# Recognition of a PqqD family protein by a nanobody

A helical phenylalanine, set among aliphatic side chains and bordered by charged ones, marks the site on this PqqD family protein from an Omnitrophica bacterium.

Target sequence: MISKRMCRNEAIAWNVIEDKAVLLDRAEGRAIILNEVGSYIWRSLDTKMAASEIIALVSQHFNSGNIRIEKDIRFFLDELLRRDLIRMEEG

Starting nanobody: QVQLQESGGGLVQPGGSLRLSCAASGSVSKFYTTGWYRQAPGKQRELVAAIFSDGSTNYADSVKGRFTISRDNAKNTVYLQMNSLKPEDTAVYYCTARLEFIENPYWGQGTQVTVSS

Modelled complex:
Amino acid sequence: MISKRMCRNEAIAWNVIEDKAVLLDRAEGRAIILNEVGSYIWRSLDTKMAASEIIALVSQHFNSGNIRIEKDIRFFLDELLRRDLIRMEEG
Amino acid sequence: QVQLQESGGGLVQPGGSLRLSCAASGSVSKFYTTGWYRQAPGKQRELVAAIFSDGSTNYADSVKGRFTISRDNAKNTVYLQMNSLKPEDTAVYYCTARLEFIENPYWGQGTQVTVSS
Repeated sequence: MISKRMCRNEAIAWNVIEDKAVLLDRAEGRAIILNEVGSYIWRSLDTKMAASEIIALVSQHFNSGNIRIEKDIRFFLDELLRRDLIRMEEG
Repeated sequence: QVQLQESGGGLVQPGGSLRLSCAASGSVSKFYTTGWYRQAPGKQRELVAAIFSDGSTNYADSVKGRFTISRDNAKNTVYLQMNSLKPEDTAVYYCTARLEFIENPYWGQGTQVTVSS
């Protein structure tokens, strides 16, 4: 899919601690600690991006381009959307 | 919200069996790793068994051959079949789950397993 772009929900409190993004998920009342790849994705959303653009960036940055990483990234983005940590622009 | 709820604990005699279940609610259809930890009084929480997204499994040496972890993705449920139970298996058993790219896992509330005559 799909040229629709995603961005961070600006109401989410987060910070970088020891090179990892730590997000406050108020719906669950817990901090979410992203690993290296998750943190890179989160920080790349300073710029609105489609899923395909995010996959390309991650694959290039980590020298990893395979169908499994693509599937994992799409799943991760869907999870962030479901938690309202990121949002789709334009429906 | 991701919530994990264990069931199936109880009192059982040595040599007996129990099957623990962990039902996941929320959007949890694709965990990277799911598994079980246990904690006996005065001891640190220890890994018992884990099942990964590719179906591979990992067991603590103390339970190999006696315990089996399995997963039913349609029901968002993971199971721990515990056979040939010993008094040293007595503990609170916790279900855990981890999503890809997220380091900190989700934990259930725990279920007590007591192996005693």

Residues are numbered sequentially along each chain, not by an antibody scheme. The phenylalanine is target Phe76, which meets Phe101 and Ile102 of the binder's CDR3 loop. All structures and binding effects here are computed, and none has been tested experimentally. Each design mutates the template, the best binder so far, which is initially the starting nanobody.

## S27D+N104M

Introducing S27D+N104M sharply lowers predicted affinity. Binder Ser27 has no stable contact, whereas Asn104 hydrogen-bonds to the backbone of target Ala31 and Ile33. Methionine lacks the amide for this, a plausible cause, but the variant cannot be placed reliably.

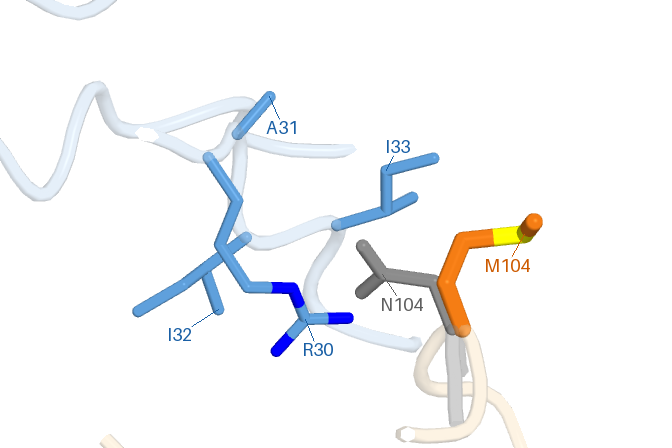
N104M is overlaid on the template's pose near target Arg30, Ala31, Ile32 and Ile33, with the old side chain gray, the new orange and the target blue. Here and below, any dashes link polar atoms that lie close in one sampled model; the text counts only contacts that most of the models share.

## I102Y+P105E

Relative to the template, I102Y+P105E is predicted to disfavor complex formation. Binder Tyr102 keeps isoleucine's contacts with target Ile32 and Phe76 and adds Leu34. However, binder positions 104 and 105 lose their backbone hydrogen bonds to target Arg30, which may outweigh the extra packing.

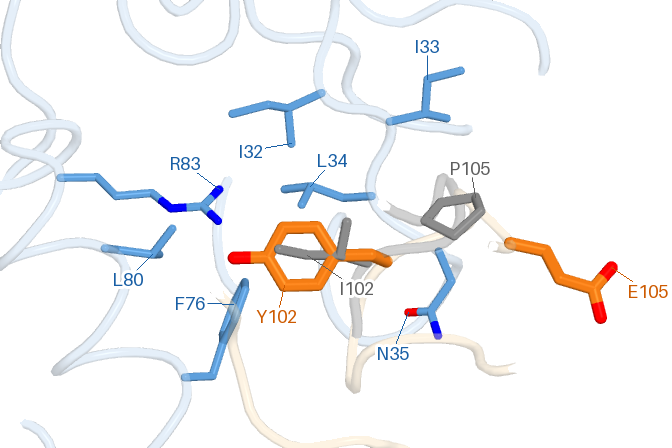
I102Y+P105E is shown near target Ile32, Leu34 and Phe76.

## I102K+N104W

I102K+N104W greatly weakens predicted binding, and no dependable complex emerges. Lysine would bring charge against nonpolar target Ile32 and Phe76, while tryptophan replaces a small backbone-binding amide with a bulky ring. Either could be responsible.

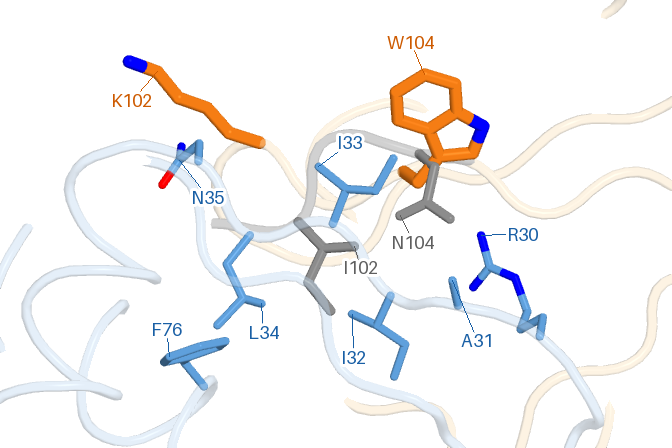
I102K+N104W is overlaid on the template's pose near target Ala31, Ile32, Ile33 and Phe76.

## F101V+Y106M

For this binder, F101V+Y106M is expected to hinder binding severely. Binder Phe101 nestles among target Val37, Gly38, Ile73 and Phe76, a pocket that valine probably underfills. Methionine lacks the hydroxyl of binder Tyr106, a hydrogen-bonding partner of target Glu28, Arg30 and Arg83. The new contacts are uncertain.

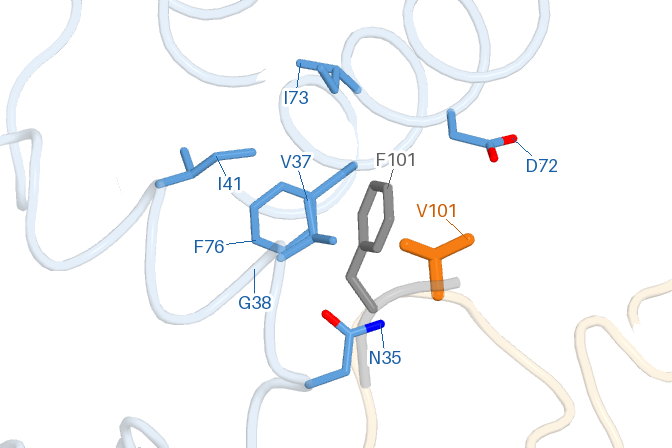
F101V is shown among target Val37, Gly38, Ile73 and Phe76.

## F101W+N104F

Taken as a pair, F101W+N104F appears in the model to disfavor binding strongly, leaving no clear binding mode. Tryptophan may overfill the pocket beside target Phe76, and phenylalanine cannot reproduce asparagine's hydrogen bonds to the target strand.

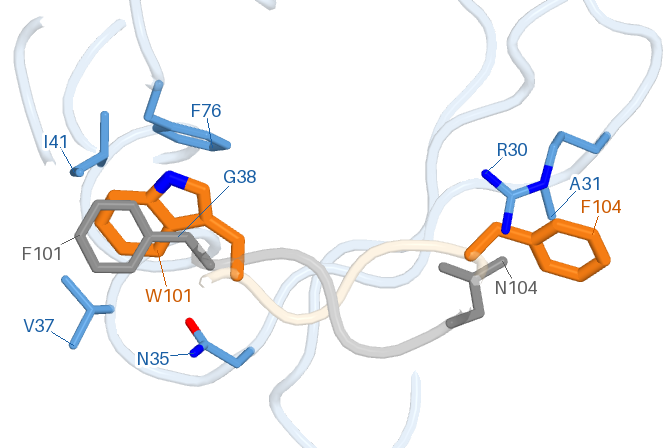
F101W+N104F is overlaid on the template's pose near target Ala31, Val37 and Phe76.

## S27L+I102Y

The S27L+I102Y variant is predicted to bind far worse, and its placement is unresolved. Tyrosine may fit less well than isoleucine against target Ile32 and Phe76, although it was accommodated earlier. Binder Ser27 has no steady partner to lose, so contacts do not explain so large a drop.

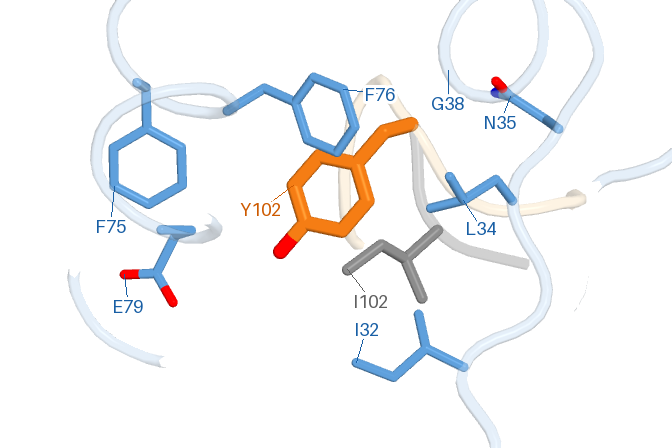
I102Y is shown beside target Ile32, Leu34 and Phe76.

## N104D+Y106R

Introducing N104D+Y106R greatly lowers computed affinity and yields no trustworthy geometry. Aspartate has asparagine's shape but cannot donate side-chain hydrogen bonds to the target backbone. Arginine in place of tyrosine might also be repelled by target Arg30 and Arg83.

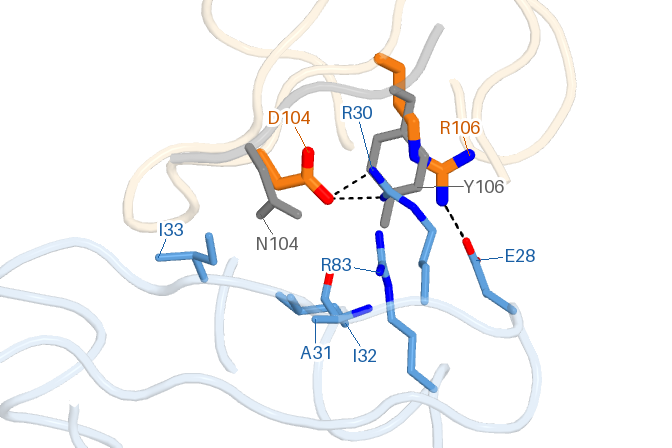
N104D+Y106R is shown with target Glu28, Arg30, Ile33 and Arg83.

## L99N+N104M

Compared with the template, L99N+N104M disfavors the modeled complex. Binder position 99 shifts its contact from target Glu79 to Phe76. Binder Met104 still touches target Ile33 but loses asparagine's hydrogen bonds, and new CDR1 and CDR2 contacts apparently fail to compensate.

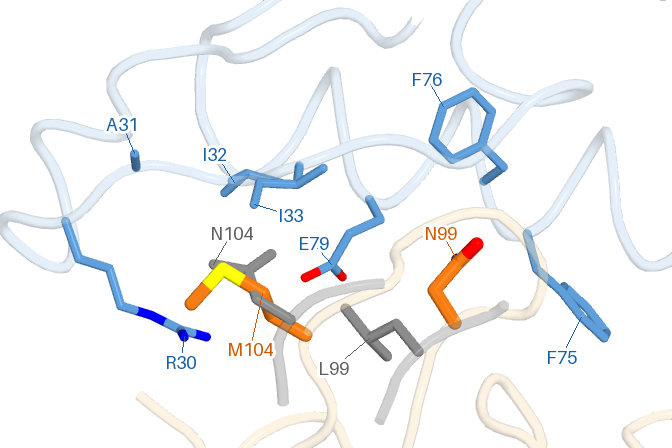
L99N+N104M is shown with target Ala31, Ile33, Phe76 and Glu79.

## F101W+P105Q

F101W+P105Q is predicted to weaken binding drastically, with no settled orientation. Tryptophan may again crowd the pocket, while removing proline could loosen the backbone that hydrogen-bonds to target Arg30.

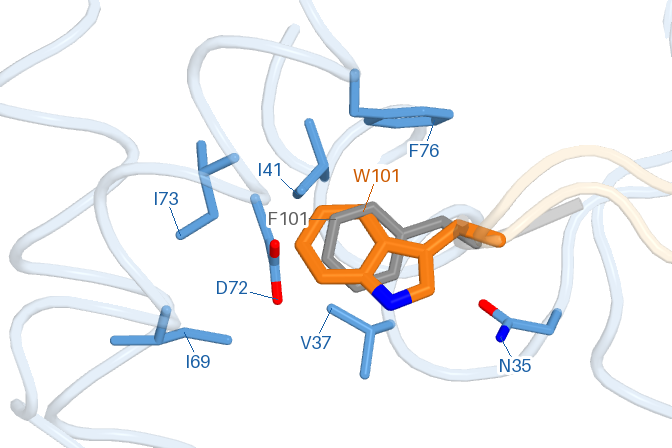
F101W is shown among target Val37, Ile41, Ile73 and Phe76.

## S27G+S29A

For this binder, S27G+S29A is computed to be roughly neutral. Neither serine has a stable contact in the template. Binder Gly27 now grazes target Arg82 and binder Gly26 hydrogen-bonds to it, but binder Lys30 leaves target Phe75. Such gains and losses may cancel, and the template stays.

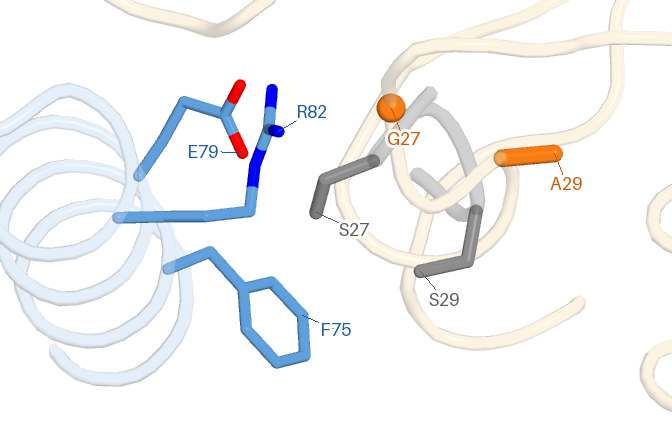
S27G+S29A is shown near target Phe75, Glu79 and Arg82.

## S27N+Y106S

Taken together, S27N+Y106S appears neutral for predicted binding and is not retained. Binder Ser106 gives up tyrosine's hydrogen bonds and only brushes target Arg30, while binder Asn27 skims target Phe75. Those bonds may be dispensable, or offset by binder Phe31 and Tyr32 settling against that same phenylalanine.

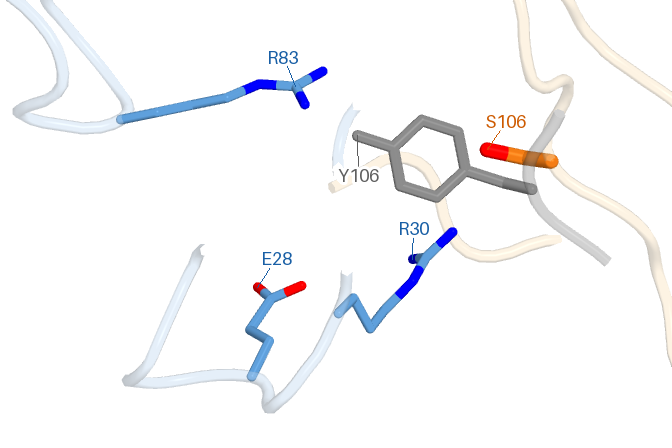
Y106S is shown with target Glu28, Arg30 and Arg83.

## V28I+L99M

The V28I+L99M variant is predicted to bind far better and becomes the template. Binder Met99 keeps leucine's contact with target Glu79 and also reaches Phe75. A flexible, sulfur-bearing chain suits an aromatic face, which may explain the gain. Binder position 28 has no steady contact before or after, but an indirect contribution remains possible.

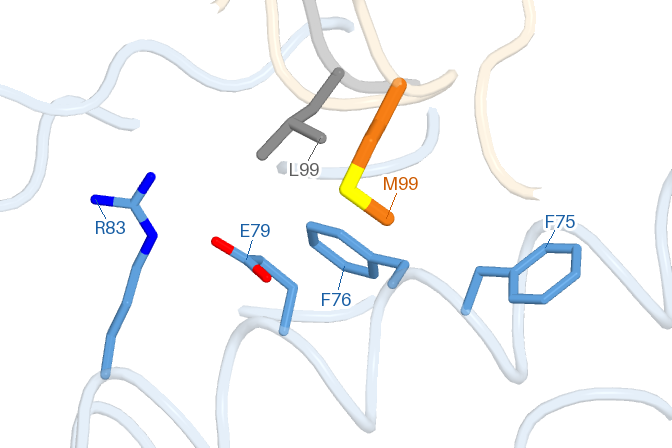
L99M is shown with target Phe75, Phe76, Glu79 and Arg83.

## Y32W+F101H

Introducing Y32W+F101H into the new template lowers predicted affinity. Binder Trp32, like tyrosine, only grazes target Arg68 and Asp72. Binder His101 adds a hydrogen bond to target Asn35 but loses contact with Gly38, Ile69 and Ile41, suggesting that a smaller, polar ring suits this pocket less well.

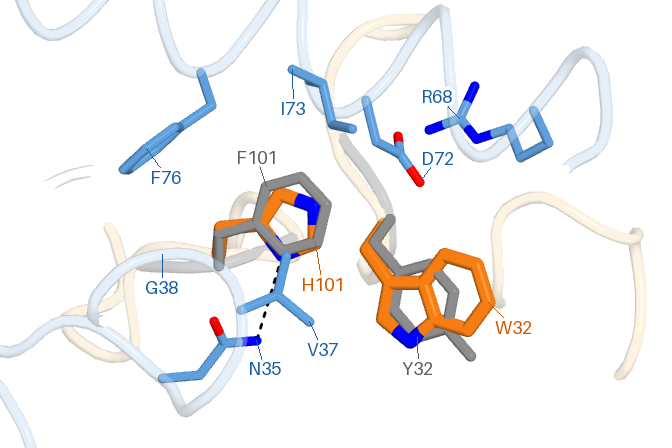
Y32W+F101H is shown with target Asn35, Arg68, Asp72 and Phe76.

## S29D+K30R

Relative to the template, S29D+K30R is predicted to favor complex formation. Binder Asp29 keeps the backbone hydrogen bond that serine makes to target Arg68 in this template and adds salt bridges with Arg68 and Lys71. Binder Arg30 lies against target Phe75, as lysine did. Charge complementarity is a likely explanation, though neither mutation is isolated. Both join the template.

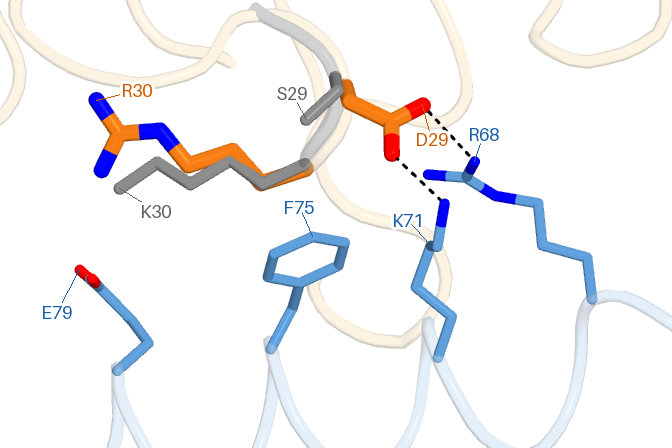
S29D+K30R is shown with target Arg68, Lys71 and Phe75.

## F52S+S53N

F52S+S53N leaves predicted binding about unchanged and is not kept. Binder position 52 has no lasting contact with either side chain, and Asn53 touches target Arg68 more lightly than serine does. This part of CDR2 seems peripheral.

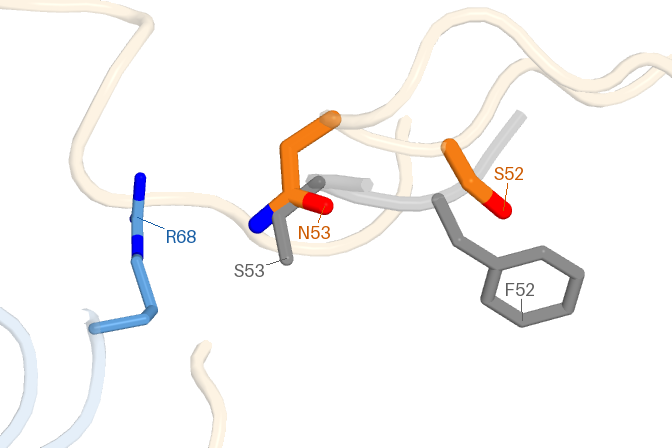
F52S+S53N is shown near target Arg68.

## E100K+F101G

For this binder, E100K+F101G is expected to hinder binding greatly. Binder Lys100 still touches target Asp72 but loses a backbone hydrogen bond to Asn35. Binder Gly101 keeps its own backbone bond to that asparagine yet leaves the pocket empty, probably the larger cost.

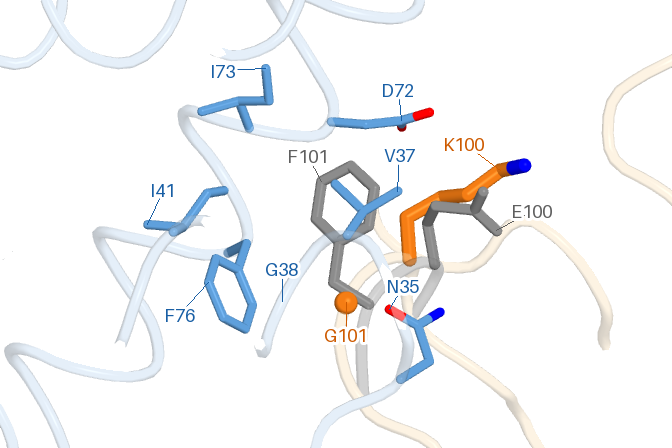
E100K+F101G is shown with target Asn35, Val37, Asp72 and Phe76.

## S53N+P105L

As a pair, S53N+P105L appears binding-neutral in the model, and the template stands. Binder Asn53 rests against target Arg68 as serine does. Binder Pro105 has no stable contact in this template, and leucine adds none.

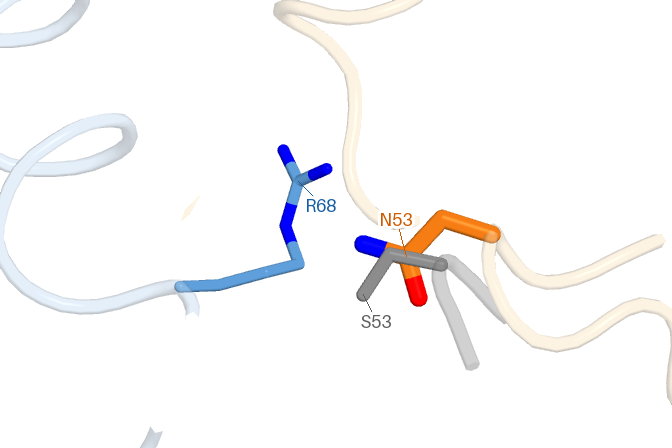
S53N is shown beside target Arg68.

## S53N+N104R

The S53N+N104R variant is predicted to bind far worse and cannot be positioned with confidence. Because S53N is tolerated in two other designs, suspicion falls on N104R. Arginine is probably too long to reproduce asparagine's bonds to the backbone of target Ala31 and Ile33.

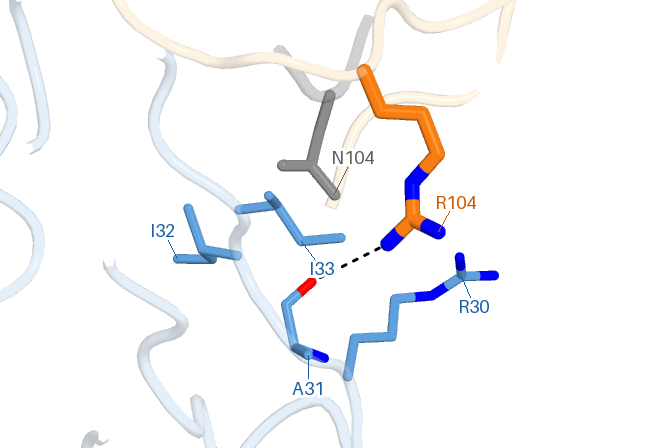
N104R is shown with target Arg30, Ala31, Ile32 and Ile33.

## R30K+Y106R

Introducing R30K+Y106R sharply lowers modeled affinity. Binder Arg106 trades tyrosine's current hydrogen bonds with target Glu79 and Arg83 for a salt bridge to Glu28, but sits against the like-charged target Arg30. Binder Lys30 loses contact with target Phe75, and binder Asp29 loses its salt bridges. Repulsion and a shifted CDR1 may both contribute.

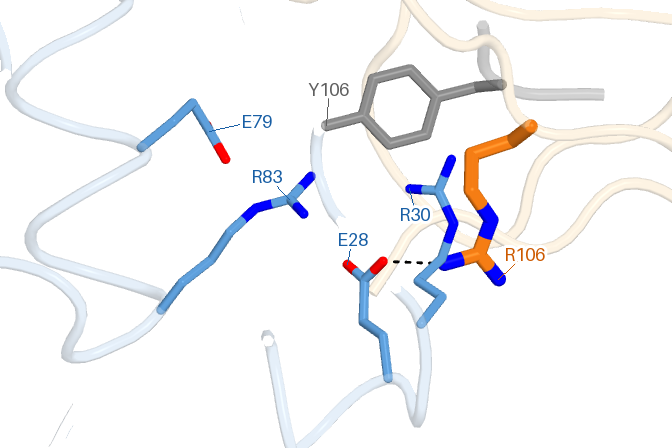
Y106R is shown with target Glu28, Arg30, Glu79 and Arg83.

## What the target wants from a binder

The best design carries V28I+S29D+K30R+L99M. It is predicted to bind far better than the starting nanobody, with a confidently modeled interface.

Final sequence: QVQLQESGGGLVQPGGSLRLSCAASGSIDRFYTTGWYRQAPGKQRELVAAIFSDGSTNYADSVKGRFTISRDNAKNTVYLQMNSLKPEDTAVYYCTARMEFIENPYWGQGTQVTVSS

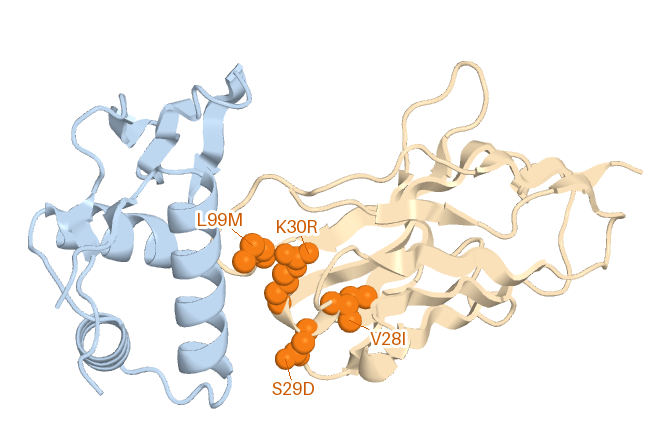
The final complex shows the target in pale blue and the binder in pale orange, with the V28I+S29D+K30R+L99M side chains as orange spheres.

The predictions favor an interface carried by CDR3. Binder Phe101 fills the nonpolar pocket beside target Phe76, with aliphatic binder Ile102 alongside. Binder Asn104 offers a compact amide to the target strand, and binder Glu103 pairs with target Lys20. Around this core, the favored binder places flexible, nonpolar Met99 against target Phe75 and acidic Asp29 near target Arg68 and Lys71, together with its accompanying Ile28 and Arg30.

Since all mutations come in pairs, single-position preferences are inferences. The predictions argue against smaller, larger or more polar residues at binder position 101, replacement of Asn104, tyrosine or lysine at 102, and arginine at 106. Binder positions 52 and 53 appear more forgiving.